# Mutating a minibinder against a ParE-like toxin

The target was a bacterial type II toxin-antitoxin system ParE-like toxin domain-containing protein.

Target sequence: MRLLETAKFQRLRKRLKDRQEHDALKEAVLRILEDPSAGKKLKGEFKDLLSYRFQVRGRARRLIYKRDGDTITLLSFGPRQGVYK

Starting binder: MIEFDEKDLAFISSIYEAARRQNAGAPRPKYVIVPKEAVERLKSLKFDLSGKVRRVSKDYYRIELPRELRSDLEFQADIGEGLEEKKEAAAQ

Every structure and binding effect described here came from a prediction model, not a laboratory test.

## F4G and A26K

F4G and A26K together yielded a looser predicted binder than the start. One stripped a ring from the binder's first strand, and the other added charge to a loop. Neither design docked convincingly, so contacts offered no explanation.

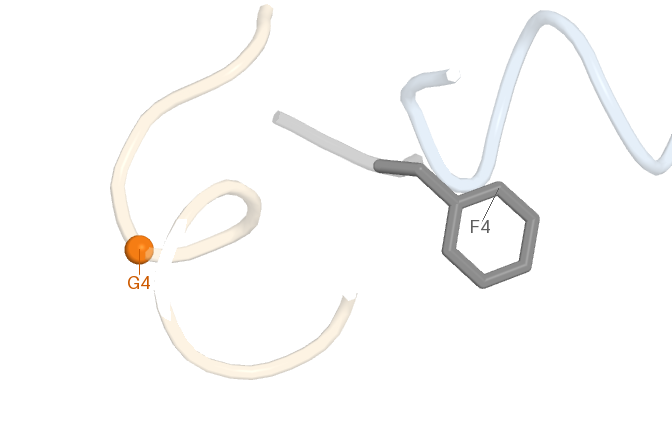
F4G, with the old binder overlaid on the new pose and no target residue near enough to draw; close-ups show old side chains gray, new ones orange and target residues blue. These views use one predicted model apiece and draw its polar contacts as dashes; the text goes by what most predictions agree on, which may be fewer bonds.

## S71R

S71R was predicted to bind more tightly than the start, and became the working design. The model now placed the binder confidently. Arg71, in the binder's third helix, hydrogen-bonded to the backbone of target Leu16 and lay against Lys17. Its length plausibly let it reach a loop that serine could not.

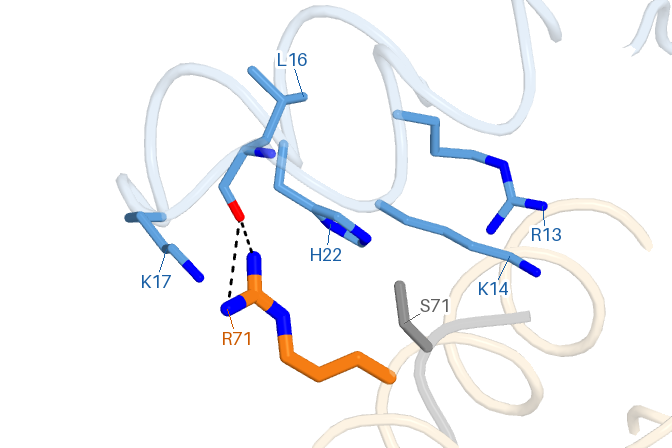
S71R with target Arg13, Lys14, Leu16, Lys17 and His22.

## D72N and Q76L

The complex with D72N and Q76L was predicted to hold together more tightly, and both mutations were kept. In the third helix, Asp72's salt bridges to target Arg13 and Lys14 gave way to an Asn72 hydrogen bond with Arg13 and packing against Lys14. Gln76 had hydrogen-bonded to target Glu5, whereas Leu76 only grazed Glu5 and Arg13. Binder Leu83 gained a contact and Ile2 lost one. These trades did not clearly explain the gain, and neither mutation was tested alone.

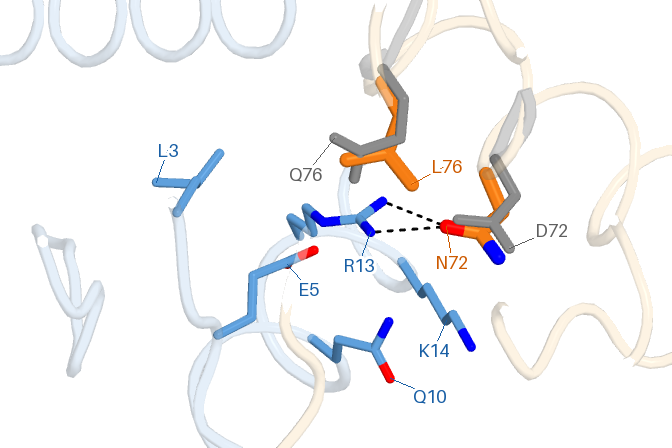
D72N and Q76L with target Leu3, Glu5, Gln10, Arg13 and Lys14.

## F4W and D78W

With F4W and D78W, predicted affinity worsened. Trp4 kept the backbone bond to target Leu3 and added a hydrogen bond to Glu5. Asp78 had rested against target Lys26, while Trp78 also bonded to its backbone and reached Leu30. However, binder Glu6 lost target Met1, and binder Arg67 sat near the like-charged target Lys17. Extra contacts did not guarantee a better design.

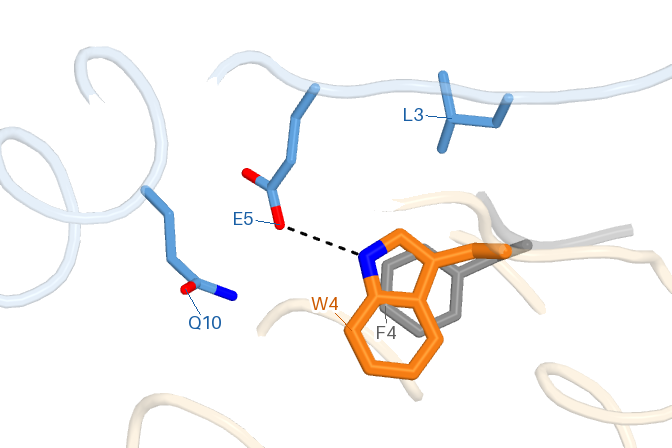
F4W with target Leu3, Glu5 and Gln10.

## F4I

F4I loosened the binder's modelled grip. Like Phe4, Ile4 made the backbone hydrogen bond to target Leu3, so the contacts left the decline unexplained. A flat ring may suit this strand position better than a branched side chain.

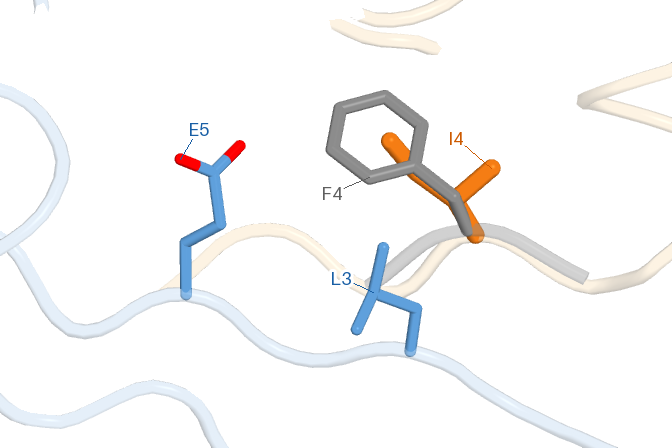
F4I with target Leu3 and Glu5.

## E6V

E6V gave a weaker predicted binder. Glu6, in the binder's first helix, had packed against target Met1, which the shorter valine only brushed. Binder Ile2 also lost its contact with target Gln10.

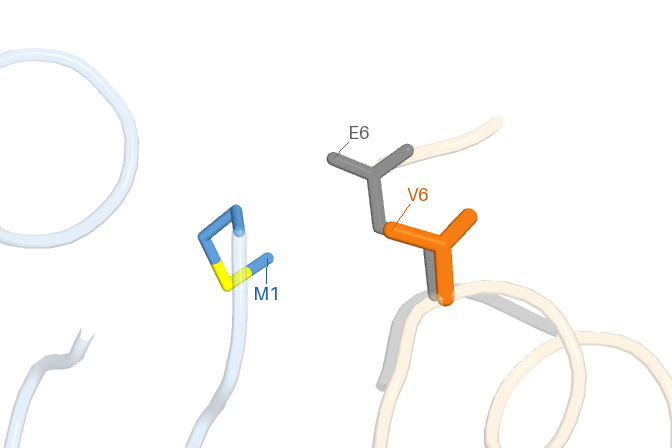
E6V with target Met1.

## L9V

L9V was expected to bind far more loosely than the working design. Leu9 had made only glancing contact with target Met1, yet valine left the model unsure where the binder sat. Leucine may support the binder's own first helix, a job for which the smaller, less helix-friendly valine is poorly suited.

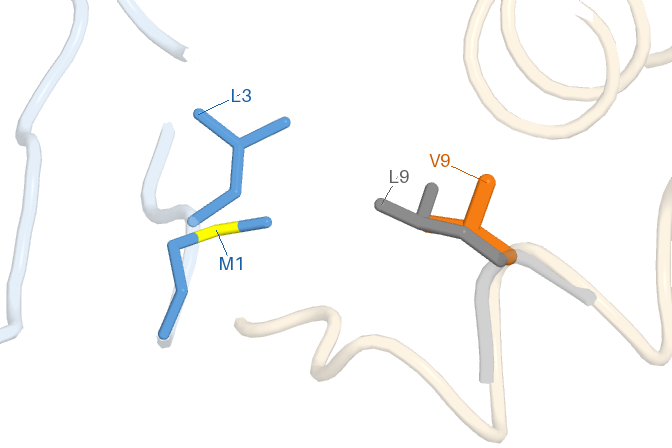
L9V with target Met1 and Leu3.

## D5T and K86M

The D5T and K86M variant was predicted to bind about as tightly as the working design, and was not adopted. Binder loop position 5 skimmed target Met1 and Arg2 with either side chain. In the third helix, Met86 kept lysine's packing against target Glu34 and added Leu30, without evident benefit.

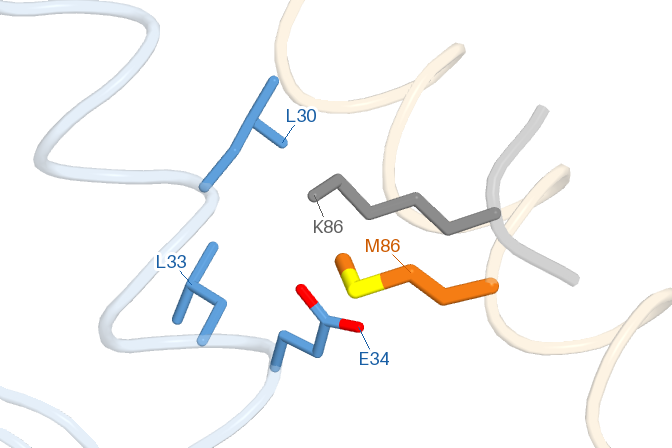
K86M with target Leu30, Leu33 and Glu34.

## E74A

After E74A, computed affinity fell. Glu74, in the third helix, had formed a salt bridge with target Arg19, while alanine made no lasting contact. Binder Arg70 and Arg71 no longer sat near Arg19, but any relief from repulsion apparently did not repay the lost bridge.

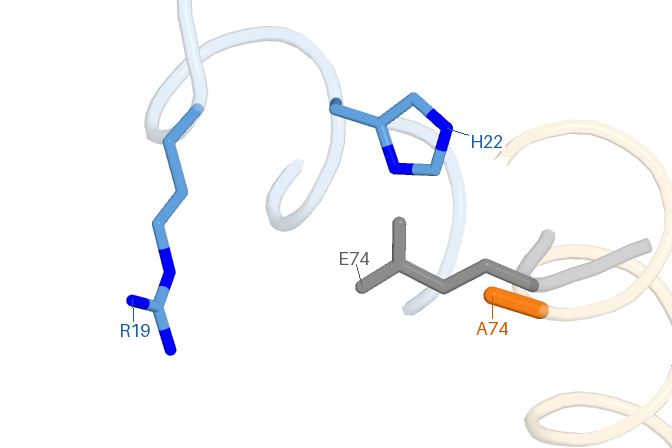
E74A with target Arg19 and His22.

## L9A and R67L

L9A and R67L greatly loosened the predicted grip, leaving no reliable docking position. Binder Leu9 and Arg67 had only grazed target Met1 and Lys17, respectively. The result echoed L9V, suggesting that position 9 needed its bulk, although R67L may have contributed.

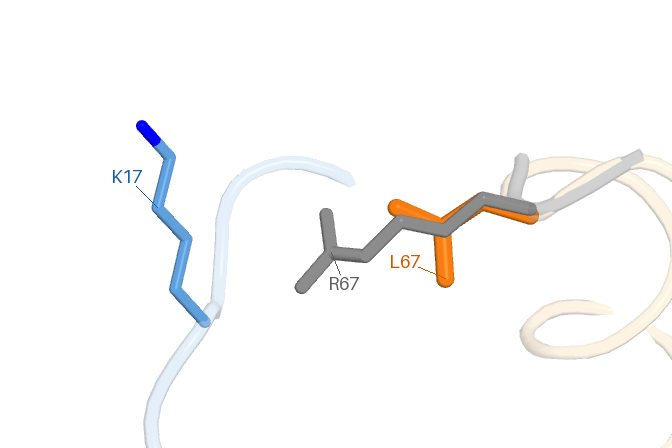
R67L with target Lys17, the variant overlaid on the earlier design's pose.

## F4Y and R71K

F4Y with R71K produced a tighter predicted binder, which became the working design. Tyr4 retained the backbone bond to target Leu3 and added packing against Glu5. Arg71 had been sitting near the like-charged target Arg19, whereas Lys71 hydrogen-bonded to the backbones of target Lys14 and Leu16. Lysine's amine is a natural partner for exposed carbonyls at a helix end, but either mutation could have driven the gain.

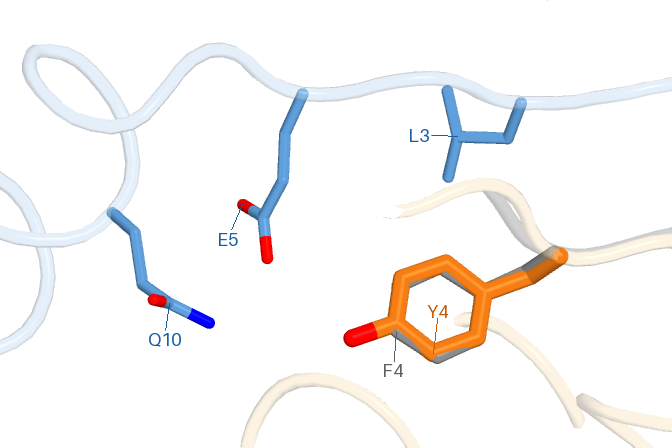
F4Y with target Leu3, Glu5 and Gln10.

## M1W and N72L

M1W with N72L was predicted to bind much more weakly, and no dependable pose remained. Binder Met1 had packed against target Leu4, and Asn72 had engaged target Arg13 and Lys14. Leucine cannot make asparagine's side-chain hydrogen bond, and tryptophan may have been too bulky, but their effects could not be separated.

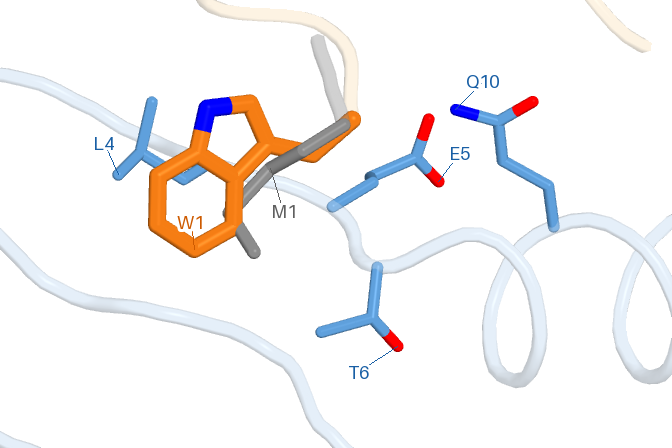
M1W with target Leu4, Glu5, Thr6 and Gln10.

## K71R and K86M

The complex with K71R and K86M was about as tight as the working design in the model, so neither was kept. Arg71 held the backbone bond to target Leu16 but lost the one to Lys14. Met86 exchanged a salt bridge with target Glu34 for packing against Leu30. The tie hinted that Tyr4 mattered in the earlier gain, without proving it.

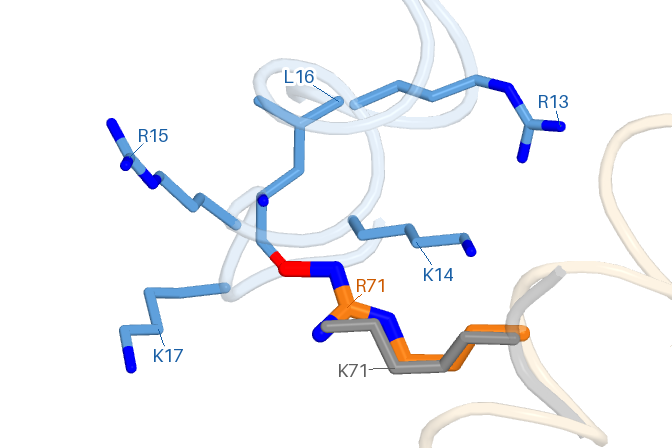
K71R with target Arg13, Lys14, Arg15, Leu16 and Lys17.

## F75L

F75L lowered predicted affinity. From the third helix, Phe75 had nestled against target Arg13, His22, Leu25 and Lys26. Leucine no longer reached Leu25, and binder Ile79 lost contact with Lys26. The smaller side chain probably underfilled this pocket.

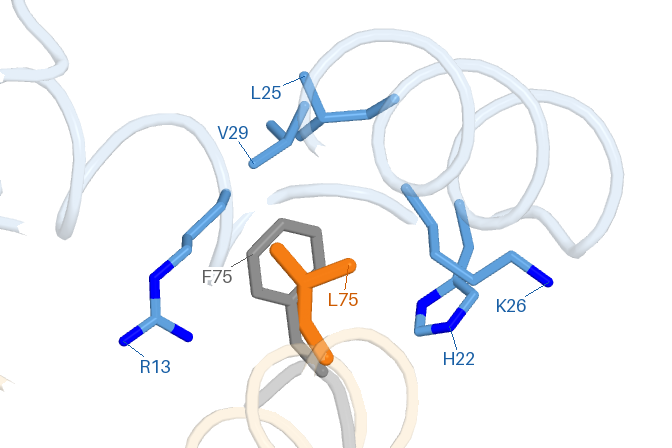
F75L with target Arg13, His22, Leu25, Lys26 and Val29.

## E6M

E6M weakened the modelled grip. Methionine packed against target Met1 just as glutamate had, so contacts did not account for the loss. With valine also faring worse, binder position 6 seemed to favor glutamate's charge or polarity.

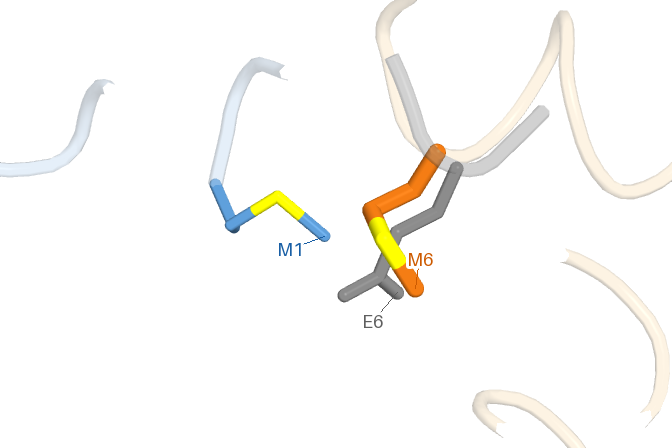
E6M with target Met1.

## F75D

F75D yielded a far looser predicted binder that the model could not place reliably. Although target Arg13 and Lys26 are positive, aspartate was no substitute for the ring. The pocket likely called for broad nonpolar packing against Leu25 and the carbon stems of those basic residues.

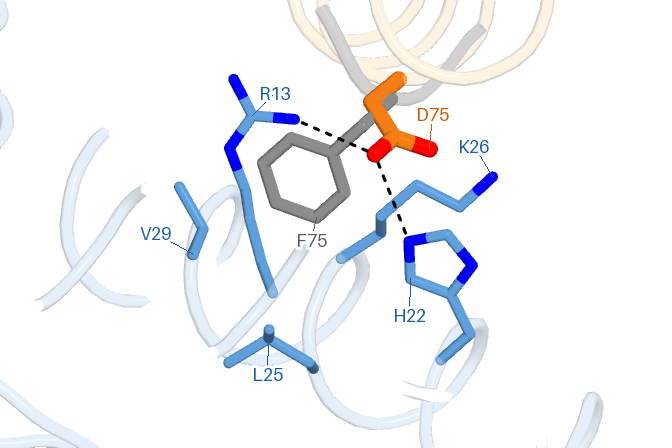
F75D with target Arg13, His22, Leu25, Lys26 and Val29.

## I2H

I2H was expected to bind more tightly than the working design, and was kept. In the first strand, His2 preserved isoleucine's backbone bond to target Glu5, packed against Glu5 and Gln10, and hydrogen-bonded to Gln10. A ring that both packs and hydrogen-bonds plausibly suited this polar spot. Binder Met1 also gained contact with target Glu5 and binder Asp78 bridged to target Arg19, while binder Leu83 lost target Met1.

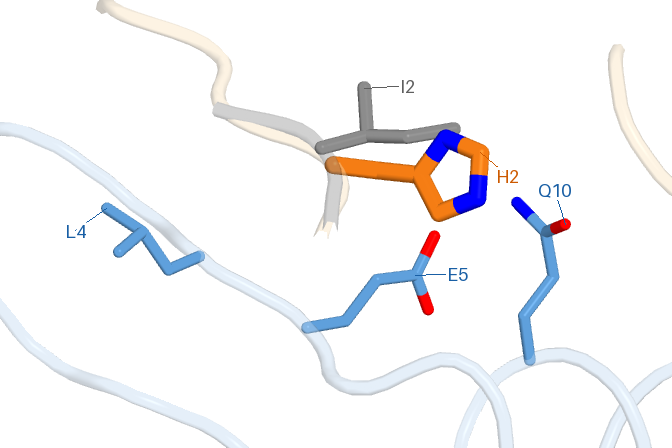
I2H with target Leu4, Glu5 and Gln10.

## The final design

The best design carried I2H, F4Y, S71K, D72N and Q76L. It had a confidently modelled interface and was predicted to be far better than the start.

Final binder: MHEYDEKDLAFISSIYEAARRQNAGAPRPKYVIVPKEAVERLKSLKFDLSGKVRRVSKDYYRIELPRELRKNLEFLADIGEGLEEKKEAAAQ

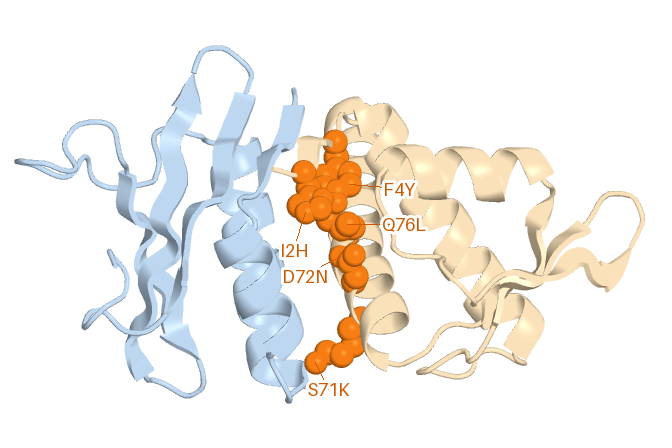
The final complex, with the target pale blue, the binder pale orange and side chains that differ from the start as orange spheres.

## What this target wants

The predictions favored a binder that engaged the target through a strand and a helix. In the strand, binder positions 2 and 4 paired with the backbone of target Glu5 and Leu3. Histidine suited position 2, and tyrosine or phenylalanine suited position 4.

Along the helix, the model favored Phe75 filling the pocket at target Leu25, a long basic residue at binder position 71 reaching the backbone around target Leu16, and Glu74 bridging to target Arg19. Binder Asn72 and Leu76, adopted as a pair, lay against target Arg13. Binder Ile79 and Leu83 covered the hydrophobic patch around target Leu30, though neither was varied, and position 86 tolerated lysine or methionine.

The predictions argued against shrinking or charging binder Phe75, removing Glu74's acid, making Glu6 hydrophobic, or trimming Leu9, which mattered despite hardly meeting the target. Variants that introduced tryptophan also fared worse, although each carried a second mutation.